Fitting an antibody to a pseudouridine synthase

The chemical problem at this site was a mixed surface. On this pseudouridine synthase from Cellvibrionaceae, helices and proline-containing loops placed greasy side chains beside charged groups and exposed backbone, so a binder had to cover the former while accommodating the latter.

The target sequence: MTAVLSILSAIETELKSTQLWSEQRPSDEALASSQPFCIDTLTLPQWIQFVLLERLKHMIKLDTPLPAQCGVAPMAEEYFKPTNDGQRLIALLNELDQVLSRQTTR

The starting antibody Fv: VH: EVQLVQSGAEVKKPGESLRISCKGSGYIFTYSTITWVRQMPGKGLEWMGRINLYYSVTNYSPSFQGHVTISADKSISTAYLQWSSLKASDTAMYYCARIDFFGNGNLDYWGQGTLVTVSS VL: DIQMTQSPSSLSASVGDRVTITCRASQSIGGYLNWYQQKPGKAPKLLIYAASRLESGVPSRFSGSGSGTDFTLTISSLQPEDFATYYCQQGYNLASLTFGQGTKVEIK

Backbone model:
């Protein structure tokens, strides 16, 4: 729980420090996209900010079981491939999955 | 523990109505999409449609559009599949399954199935 | 509508054999390809998501690979409990999911 919150905070900081943090929330229609990660209506950083971070924090606040992984890092690798950047964000997303998997019994 | 529990087997006659249910537990129900899948005897898996519970968006396969209705009651964490008029060709196993909100369109948890038999 | 084609439709193999099943999409689906195992009388069970990621509790003899249109499920050393039908499924268009037709694996 604490380790997950720490990583979510690091992801938020990274988005802000690399100017990928948005000040305006996307429309409800954009957020309801039928494509994975809302790839037709959002950038991946917007999806991370307004979907991933918000919902994981809400699940933690409600003390509900967290997923065993989120699987966002592969999508981030593809997203940043053309510019060959985002390496720290990708590393943080992989770390998130590692911490989430440690919270499940094998 | 995430669970999807479906209503019991049904034996019906053509022309009758039916509503079967899928109750989710162990997670935030509205942070999911519930998908209905048909499997006719001896056949493969057929996607029927889905309901995105967070945004209340429903989509149907063209093969089932107008024949079935997908709905939910969020207050009791339950999704429904219903027919207003059953056909003999509706005899099949029906599964509900969850699309993981954080996943890649994968159906990570499935109900046990509801066998629907429609015969005269 | 994204068509998913599995090959072969069935196969027979001995315990210990390496088994390979392929799945081809009619258009690129990136890495949004999932694999399921279904045993007679049971609901399908997720094995692999995101083309290559193993679901929790799935034995390591299962692996997946591929991206774009061509995908492979491999069982490195077939076990008696692996007798089942395997399905691929694209998760690229969430408003219209599609499954492959299935591959039945029989133990000799």
């Amino acid at each position: 729980m604490t380790a997950v919150l720490s990583i979510l905070s690091a992801i938020e900081t990274e988005l802000k420090s690399t100017q990928l943090w948005s000040e305006q929330r996307p429309s409800d229609e954009a957020l309801a996209s039928s494509q994975p990660f809302c790839i037709d209506t959002l950038t991946l950083p917007q999806w991370i900010q307004f979907v991933l971070l918000e919902r994981l924090k809400h699940m933690i606040k409600l003390d509900t079981p967290l997923p065993a992984q989120c699987g966002v890092a592969p999508m981030a690798e593809e997203y940043f491939k053309p510019t060959n950047d985002g390496q720290r964000l990708i590393a943080l997303l992989n770390e998130l999955d590692q911490v989430l998997s440690r919270q499940t019994t094998r | 523990e995430v669970q999807l529990v479906q209503s019991g087997a049904e034996v019906k006659k053509p022309g009758e109505s039916l509503r079967i249910s899928c109750k989710g537990s162990g997670y935030i129900f509205t942070y999911s999409t519930i998908t209905w899948v048909r499997q006719m005897p001896g056949k493969g898996l057929e996607w029927m449609g889905r309901i995105n519970l967070y945004y209340s968006v429903t989509n149907y396969s063209p093969s089932f559009q107008g024949h079935v209705t997908i709905s939910a009651d969020k207050s009791i964490s339950t999704a429904y599949l219903q027919w207003s008029s059953l056909k003999a060709s509706d005899t099949a196993m029906y599964y509900c399954a969850r699309i993981d909100f954080f996943g890649n369109g994968n159906l990570d948890y499935w109900g046990q199935g509801t066998l629907v038999t429609v015969s005269s | 509508d994204i068509q998913m084609t599995q090959s072969p439709s069935s196969l027979s193999a001995s315990v210990g054999d390496r088994v390979t099943i392929t799945c081809r999409a009619s258009q690129s689906i990136g890495g949004y390809l999932n694999w399921y195992q279904q045993k007679p009388g049971k609901a399908p069970k997720l094995l692999i998501y995101a083309a290559s990621r193993l679901e929790s509790g799935v034995p390591s003899r299962f692996s997946g690979s591929g991206s774009g249109t061509d995908f492979t499920l491999t069982i490195s050393s077939l076990q008696p409990e692996d007798f089942a039908t395997y399905y691929c499924q694209q998760g690229y268009n969430l408003a219209s999911l599609t499954f492959g037709q299935g591959t039945k694996v029989e133990i000799k």

All structures and binding outcomes here were predicted by computer, and none was measured in an assay. Residues are numbered sequentially along each chain, not by an antibody convention.

At the start, the heavy-chain loops lay mainly against the target's helices, around Arg55 and Met59, while the light chain reached its loops, including Ser34 to Ile39. Each round was compared with the parent sequence, the best design up to then.

Round 1. Light-chain G91N replaced a CDR-L3 glycine that only grazed the target's Pro36. The variant was predicted to bind worse, and was set aside. It had no reliable pose, so one could only suspect that the loop lacked room for a side chain.

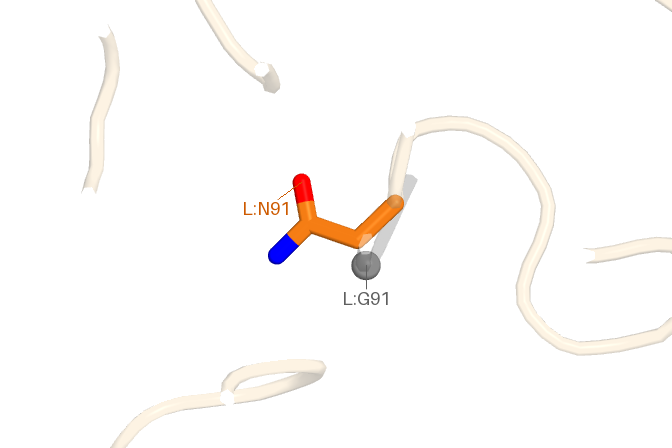
Light-chain G91N, with no target residue near enough to draw; close-ups show old side chains in gray, new ones in orange and the target in blue. Only one of the repeated predictions is pictured each time, with dashes for its possible hydrogen bonds; the text counts only contacts that most of the models share.

Round 2. Heavy-chain F102L changed a CDR-H3 phenylalanine lying against the target's Leu52, Arg55, Leu56, Met59, Pro67 and Cys70. This brought a predicted gain and became the parent sequence. Leucine gave up Arg55 and Met59, reached Trp47 and formed a backbone hydrogen bond with Gly71. The smaller side chain probably let the loop settle better into this hydrophobic patch.

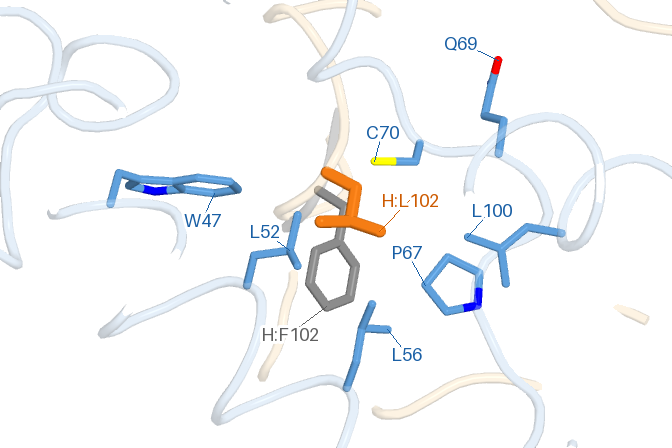
Heavy-chain F102L among the target's Trp47, Leu52, Leu56, Pro67 and Cys70.

Round 3. Heavy-chain R50H altered a CDR-H2 arginine that brushed the target's Ser34. Predicted binding was essentially unchanged, and arginine stayed. Histidine made no lasting contact, while light-chain Leu94 traded its backbone hydrogen bond with Ser34 for one with Gln35, apparently an even exchange.

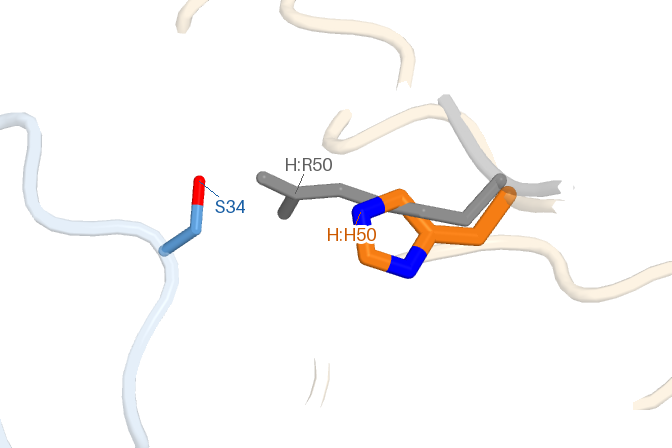
Heavy-chain R50H near the target's Ser34.

Round 4. Heavy-chain Y31E replaced a CDR-H1 tyrosine that rested on the target's Arg55 and Met59 and hydrogen-bonded to His58. The result was a poorer predicted binder. Glutamate formed a salt bridge with Arg55 and still touched Met59, but lost His58. The charge pair seemingly could not repay the loss of the ring and its hydrogen bond.

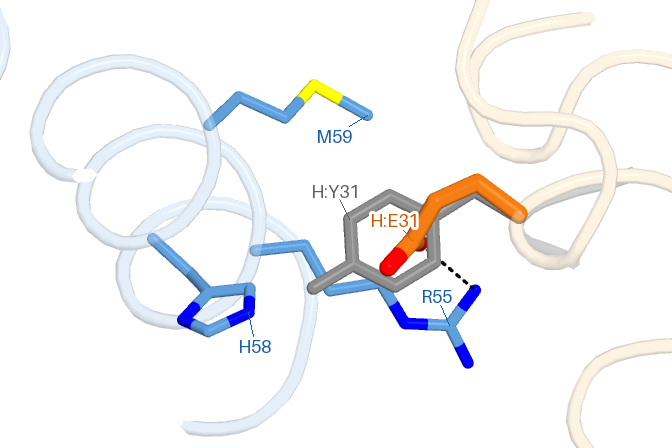
Heavy-chain Y31E with the target's Arg55, His58 and Met59.

Round 5. Light-chain Y92F removed the hydroxyl from a CDR-L3 tyrosine touching the target's Gln35. The prediction hardly moved, and the substitution was not kept. Phenylalanine met both Gln35 and Ile39, suggesting that the hydroxyl was dispensable.

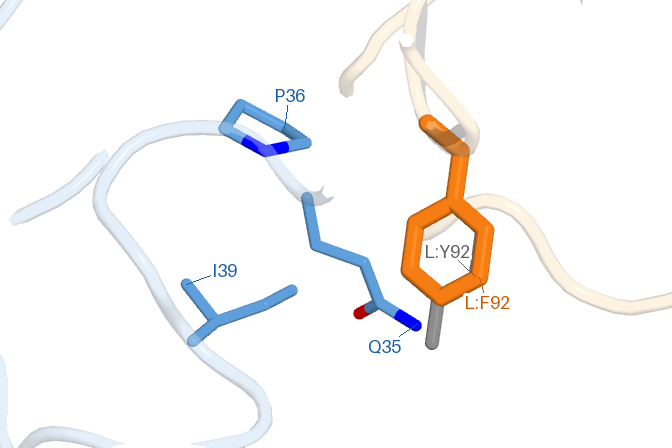
Light-chain Y92F beside the target's Gln35, Pro36 and Ile39.

Round 6. Heavy-chain N104R lengthened a CDR-H3 residue that touched the target's Phe37 and Gly71 and hydrogen-bonded to the latter's backbone. The variant was predicted to bind better and became the parent sequence. Arginine bonded to the backbone of Cys70 instead, while heavy-chain Leu102 lost Leu52, Leu56 and Gly71. A long hydrogen-bond donor may suit this loop's carbonyls, though the contacts alone did not explain the gain.

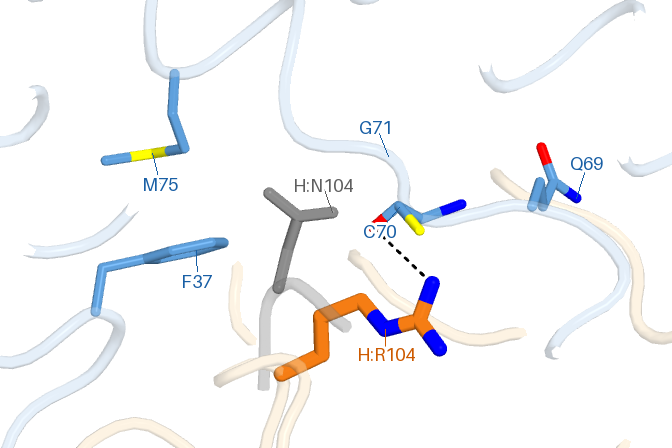
Heavy-chain N104R near the target's Phe37, Cys70 and Gly71.

Round 7. Heavy-chain Y31R came with light-chain Y32F. The first tyrosine had engaged the target's Arg55, His58 and Met59; the second, in CDR-L1, had touched Pro36 and Phe37. A large predicted loss followed, with no dependable pose. A positive charge beside Arg55 was a plausible cause, but this pair could not separate the effects.

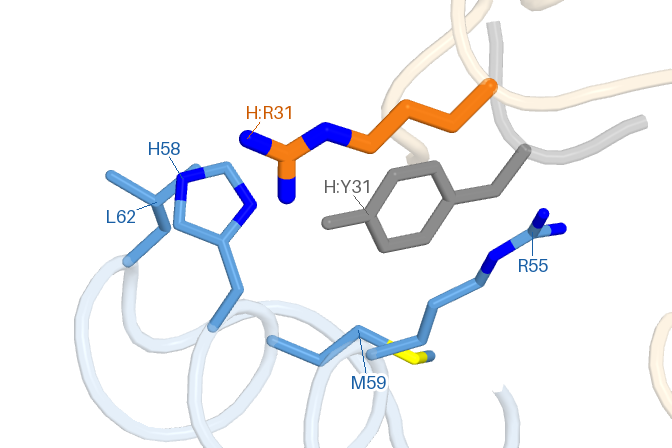
Heavy-chain Y31R, laid onto the earlier design's pose, with the target's Arg55, His58 and Met59.

Round 8. Heavy-chain Y31W enlarged the ring on the target's Arg55, His58 and Met59, while light-chain N93L replaced an asparagine skimming Ser34 and Gln35. The pair was predicted to bind far worse. No trustworthy pose emerged; tryptophan may have been too bulky, though leucine could have contributed.

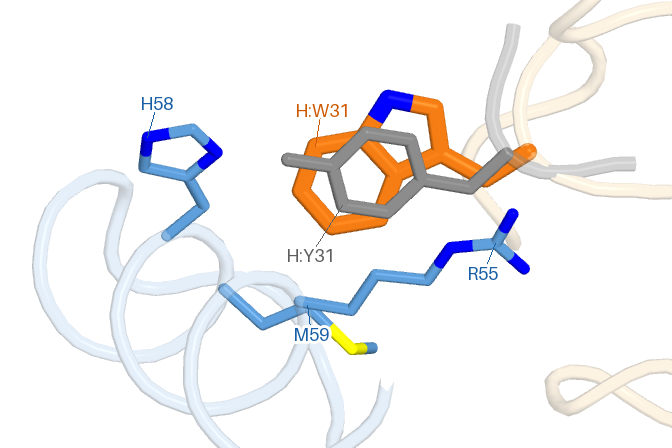
Heavy-chain Y31W with the target's Arg55, His58 and Met59.

Round 9. Heavy-chain Y31H put a smaller ring in place of that same tyrosine, with no other substitution. It was a much poorer predicted binder. Yet histidine kept the same partners, including the hydrogen bond to the target's His58. The contacts left the loss unexplained; tyrosine's particular size and reach may have mattered.

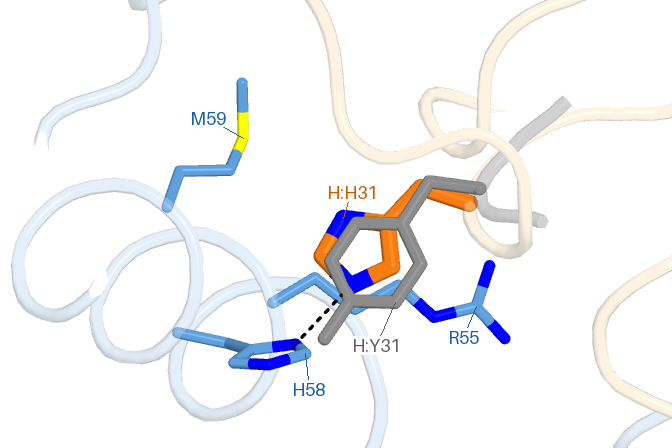
Heavy-chain Y31H with the target's Arg55, His58 and Met59.

Round 10. Heavy-chain L102F restored the original ring where leucine now touched the target's Pro67 and Cys70. This gave a predicted loss, so leucine stayed. Phenylalanine added Trp47 and Leu52, but touching more residues need not mean fitting better. As in round 2, the patch appeared to prefer a smaller aliphatic group.

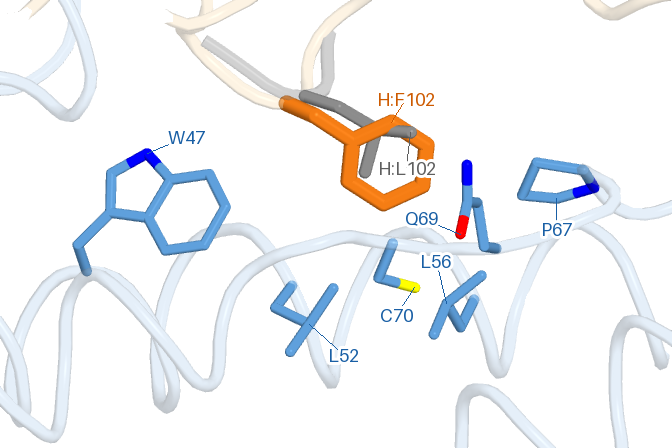
Heavy-chain L102F among the target's Trp47, Leu52, Pro67 and Cys70.

Round 11. Heavy-chain Y31M swapped the tyrosine on the target's Arg55, His58 and Met59 for a flexible chain, and light-chain A95G trimmed an alanine at the edge of Ser34. Together they were predicted to bind much worse, and gave no credible pose. Losing the tyrosine could have sufficed, but glycine might also have loosened CDR-L3.

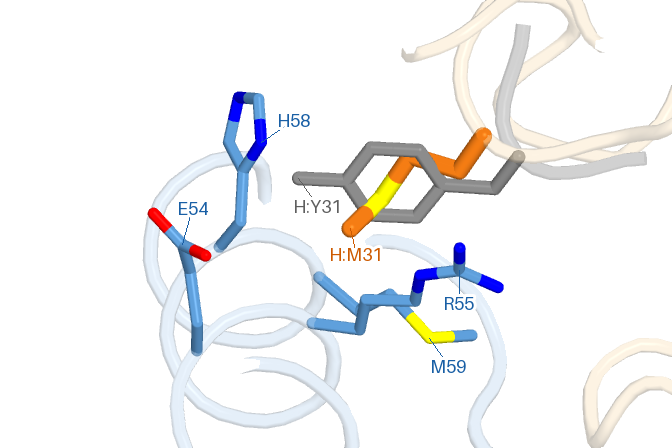
Heavy-chain Y31M near the target's Arg55, His58 and Met59.

Round 12. Heavy-chain Y54N removed a CDR-H2 ring from the target's Arg55, and heavy-chain L102V shortened the leucine on Pro67 and Cys70. Predicted binding stayed about level, and neither was adopted. Asparagine scarcely reached Arg55, whereas valine kept both of leucine's partners. Both seemed tolerated, unless their effects cancelled.

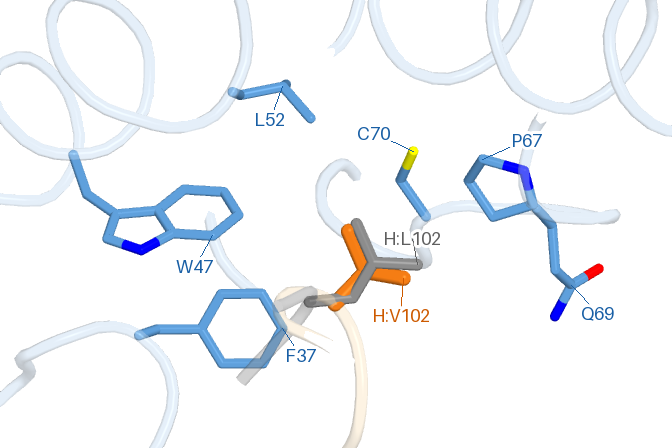
Heavy-chain L102V among the target's Trp47, Pro67 and Cys70.

Round 13. Heavy-chain G103I added a branched side chain to a CDR-H3 glycine lying just within reach of the target's Pro36, Phe37 and Trp47. The variant was a poorer predicted binder. Although isoleucine made a backbone hydrogen bond with Phe37, its branching may have strained a turn that needed glycine's flexibility.

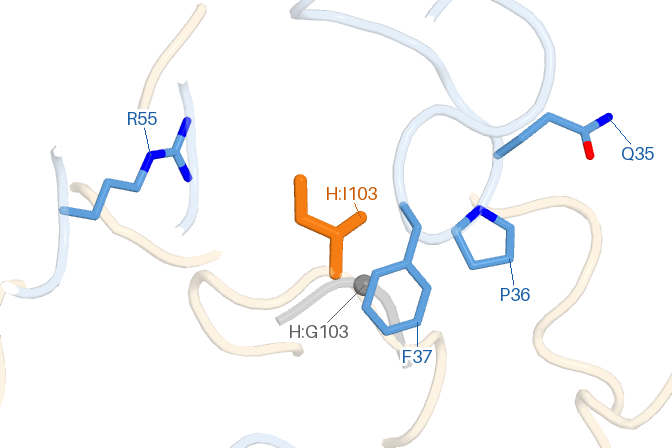
Heavy-chain G103I near the target's Gln35, Pro36 and Phe37.

Round 14. Heavy-chain G103V put valine in place of the same lightly touching glycine. The predicted loss was large. Valine only grazed the target's Phe37, and heavy-chain Phe101 lost Leu52. Since the smaller valine fared worse than isoleucine, branching next to the backbone seemed a likelier problem than bulk alone.

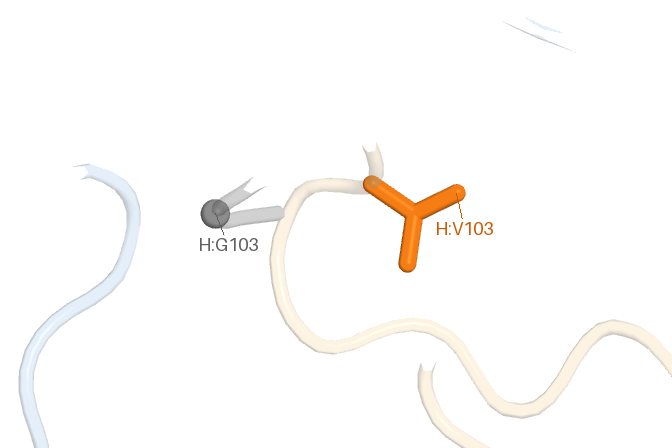
Heavy-chain G103V, with the old binder laid onto the new pose and no target residue near enough to draw.

Round 15. Heavy-chain Y109H changed a CDR-H3 tyrosine that had no stable target contact. It made no real difference to predicted binding and was dropped. Histidine also stayed clear of the target, as expected for a position outside the interface.

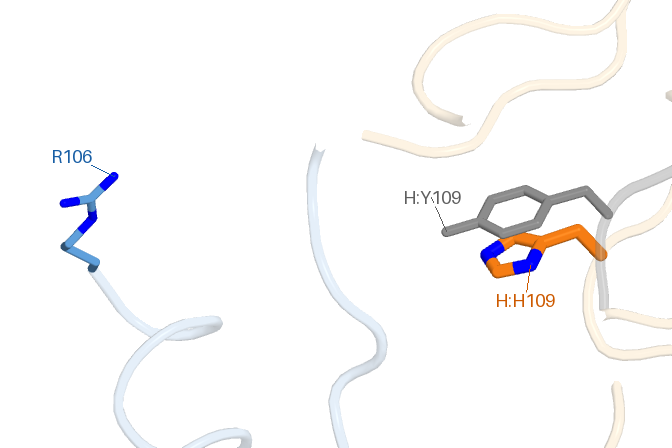
Heavy-chain Y109H with the target's Arg106.

Round 16. Heavy-chain N52Y replaced a CDR-H2 asparagine with no steady partner, while light-chain Y32F removed the hydroxyl from the ring on the target's Pro36 and Phe37. This pair was a better predicted binder and became the parent sequence. The new tyrosine reached the target's Ala32, and the phenylalanine lay against Pro36 and Ile39. Extra nonpolar coverage probably helped, though neither substitution could be credited alone. In hindsight, Y31R looked the likelier culprit in round 7.

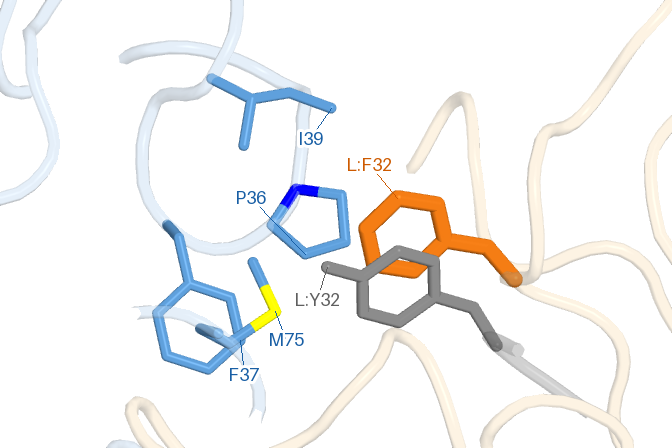
Light-chain Y32F beside the target's Pro36, Phe37 and Ile39.

Round 17. Heavy-chain T58I changed a CDR-H2 threonine that held no contact, and light-chain N93D put a charge on a residue brushing the target's Ser34. The predicted outcome was a draw, and the parent sequence stood. Isoleucine found no partner and aspartate remained marginal, suggesting that neither position contributed much.

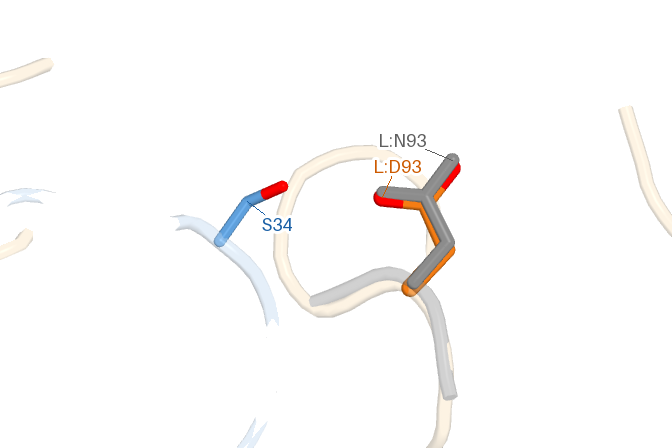
Light-chain N93D near the target's Ser34.

Round 18. Heavy-chain Y31D replaced the tyrosine on the target's Arg55, His58 and Met59, alongside light-chain N93D at the fringe of Ser34. The variant was predicted to bind worse. The heavy-chain aspartate made a salt bridge with Arg55 but lost His58 and Met59. Because N93D had appeared harmless in round 17, the missing tyrosine was the probable cause.

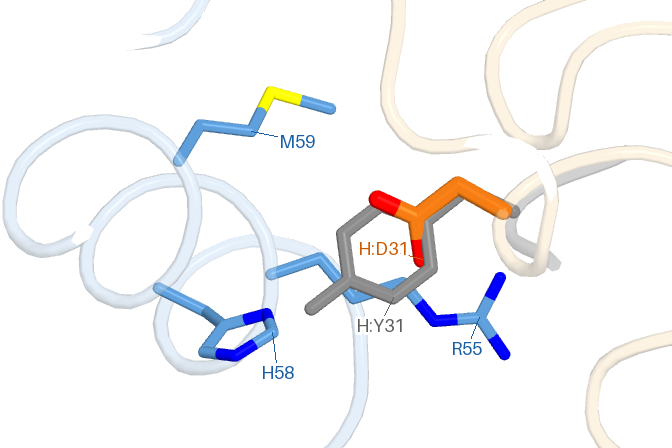
Heavy-chain Y31D with the target's Arg55, His58 and Met59.

The best design came from round 16 and carried heavy-chain N52Y, F102L and N104R with light-chain Y32F. It was predicted to bind far better than the starting antibody, with a confidently modelled interface.

Its sequence: VH: EVQLVQSGAEVKKPGESLRISCKGSGYIFTYSTITWVRQMPGKGLEWMGRIYLYYSVTNYSPSFQGHVTISADKSISTAYLQWSSLKASDTAMYYCARIDFLGRGNLDYWGQGTLVTVSS VL: DIQMTQSPSSLSASVGDRVTITCRASQSIGGFLNWYQQKPGKAPKLLIYAASRLESGVPSRFSGSGSGTDFTLTISSLQPEDFATYYCQQGYNLASLTFGQGTKVEIK

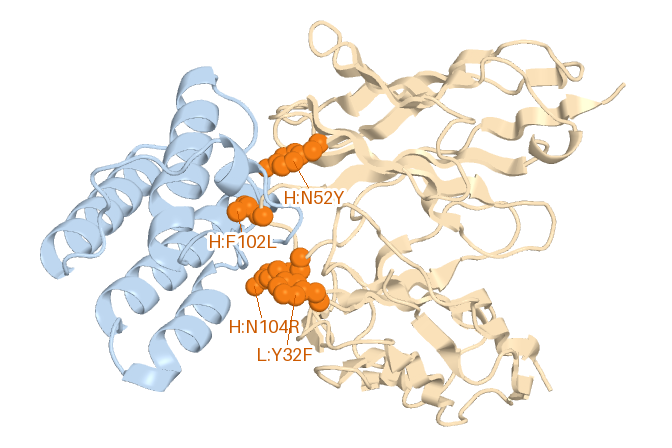
The final complex, with the target pale blue, the binder pale orange and side chains that differ from the start as orange spheres.

What the predictions favored was close nonpolar packing with a few well-placed hydrogen bonds. On the heavy chain, that meant tyrosine at 31 for the target's Arg55, His58 and Met59, a modest aliphatic side chain at 102 for Trp47, Pro67 and Cys70, glycine at 103, and arginine at 104 to reach the backbone around Cys70 and Gly71. Heavy-chain Tyr52 on the target's Ala32 and light-chain Phe32 on Pro36 and Ile39 were favored as a pair. Heavy-chain Ile28, Tyr55 and Phe101 and light-chain Arg53 and Leu94 also carried contacts, but were never varied.

The predictions argued against replacing heavy-chain Tyr31, even for a salt bridge, and against phenylalanine at heavy-chain 102, branched residues at heavy-chain 103 and asparagine at light-chain 91. In these models, an added contact was no guarantee of a gain, and the shape of the side chain often seemed to matter more.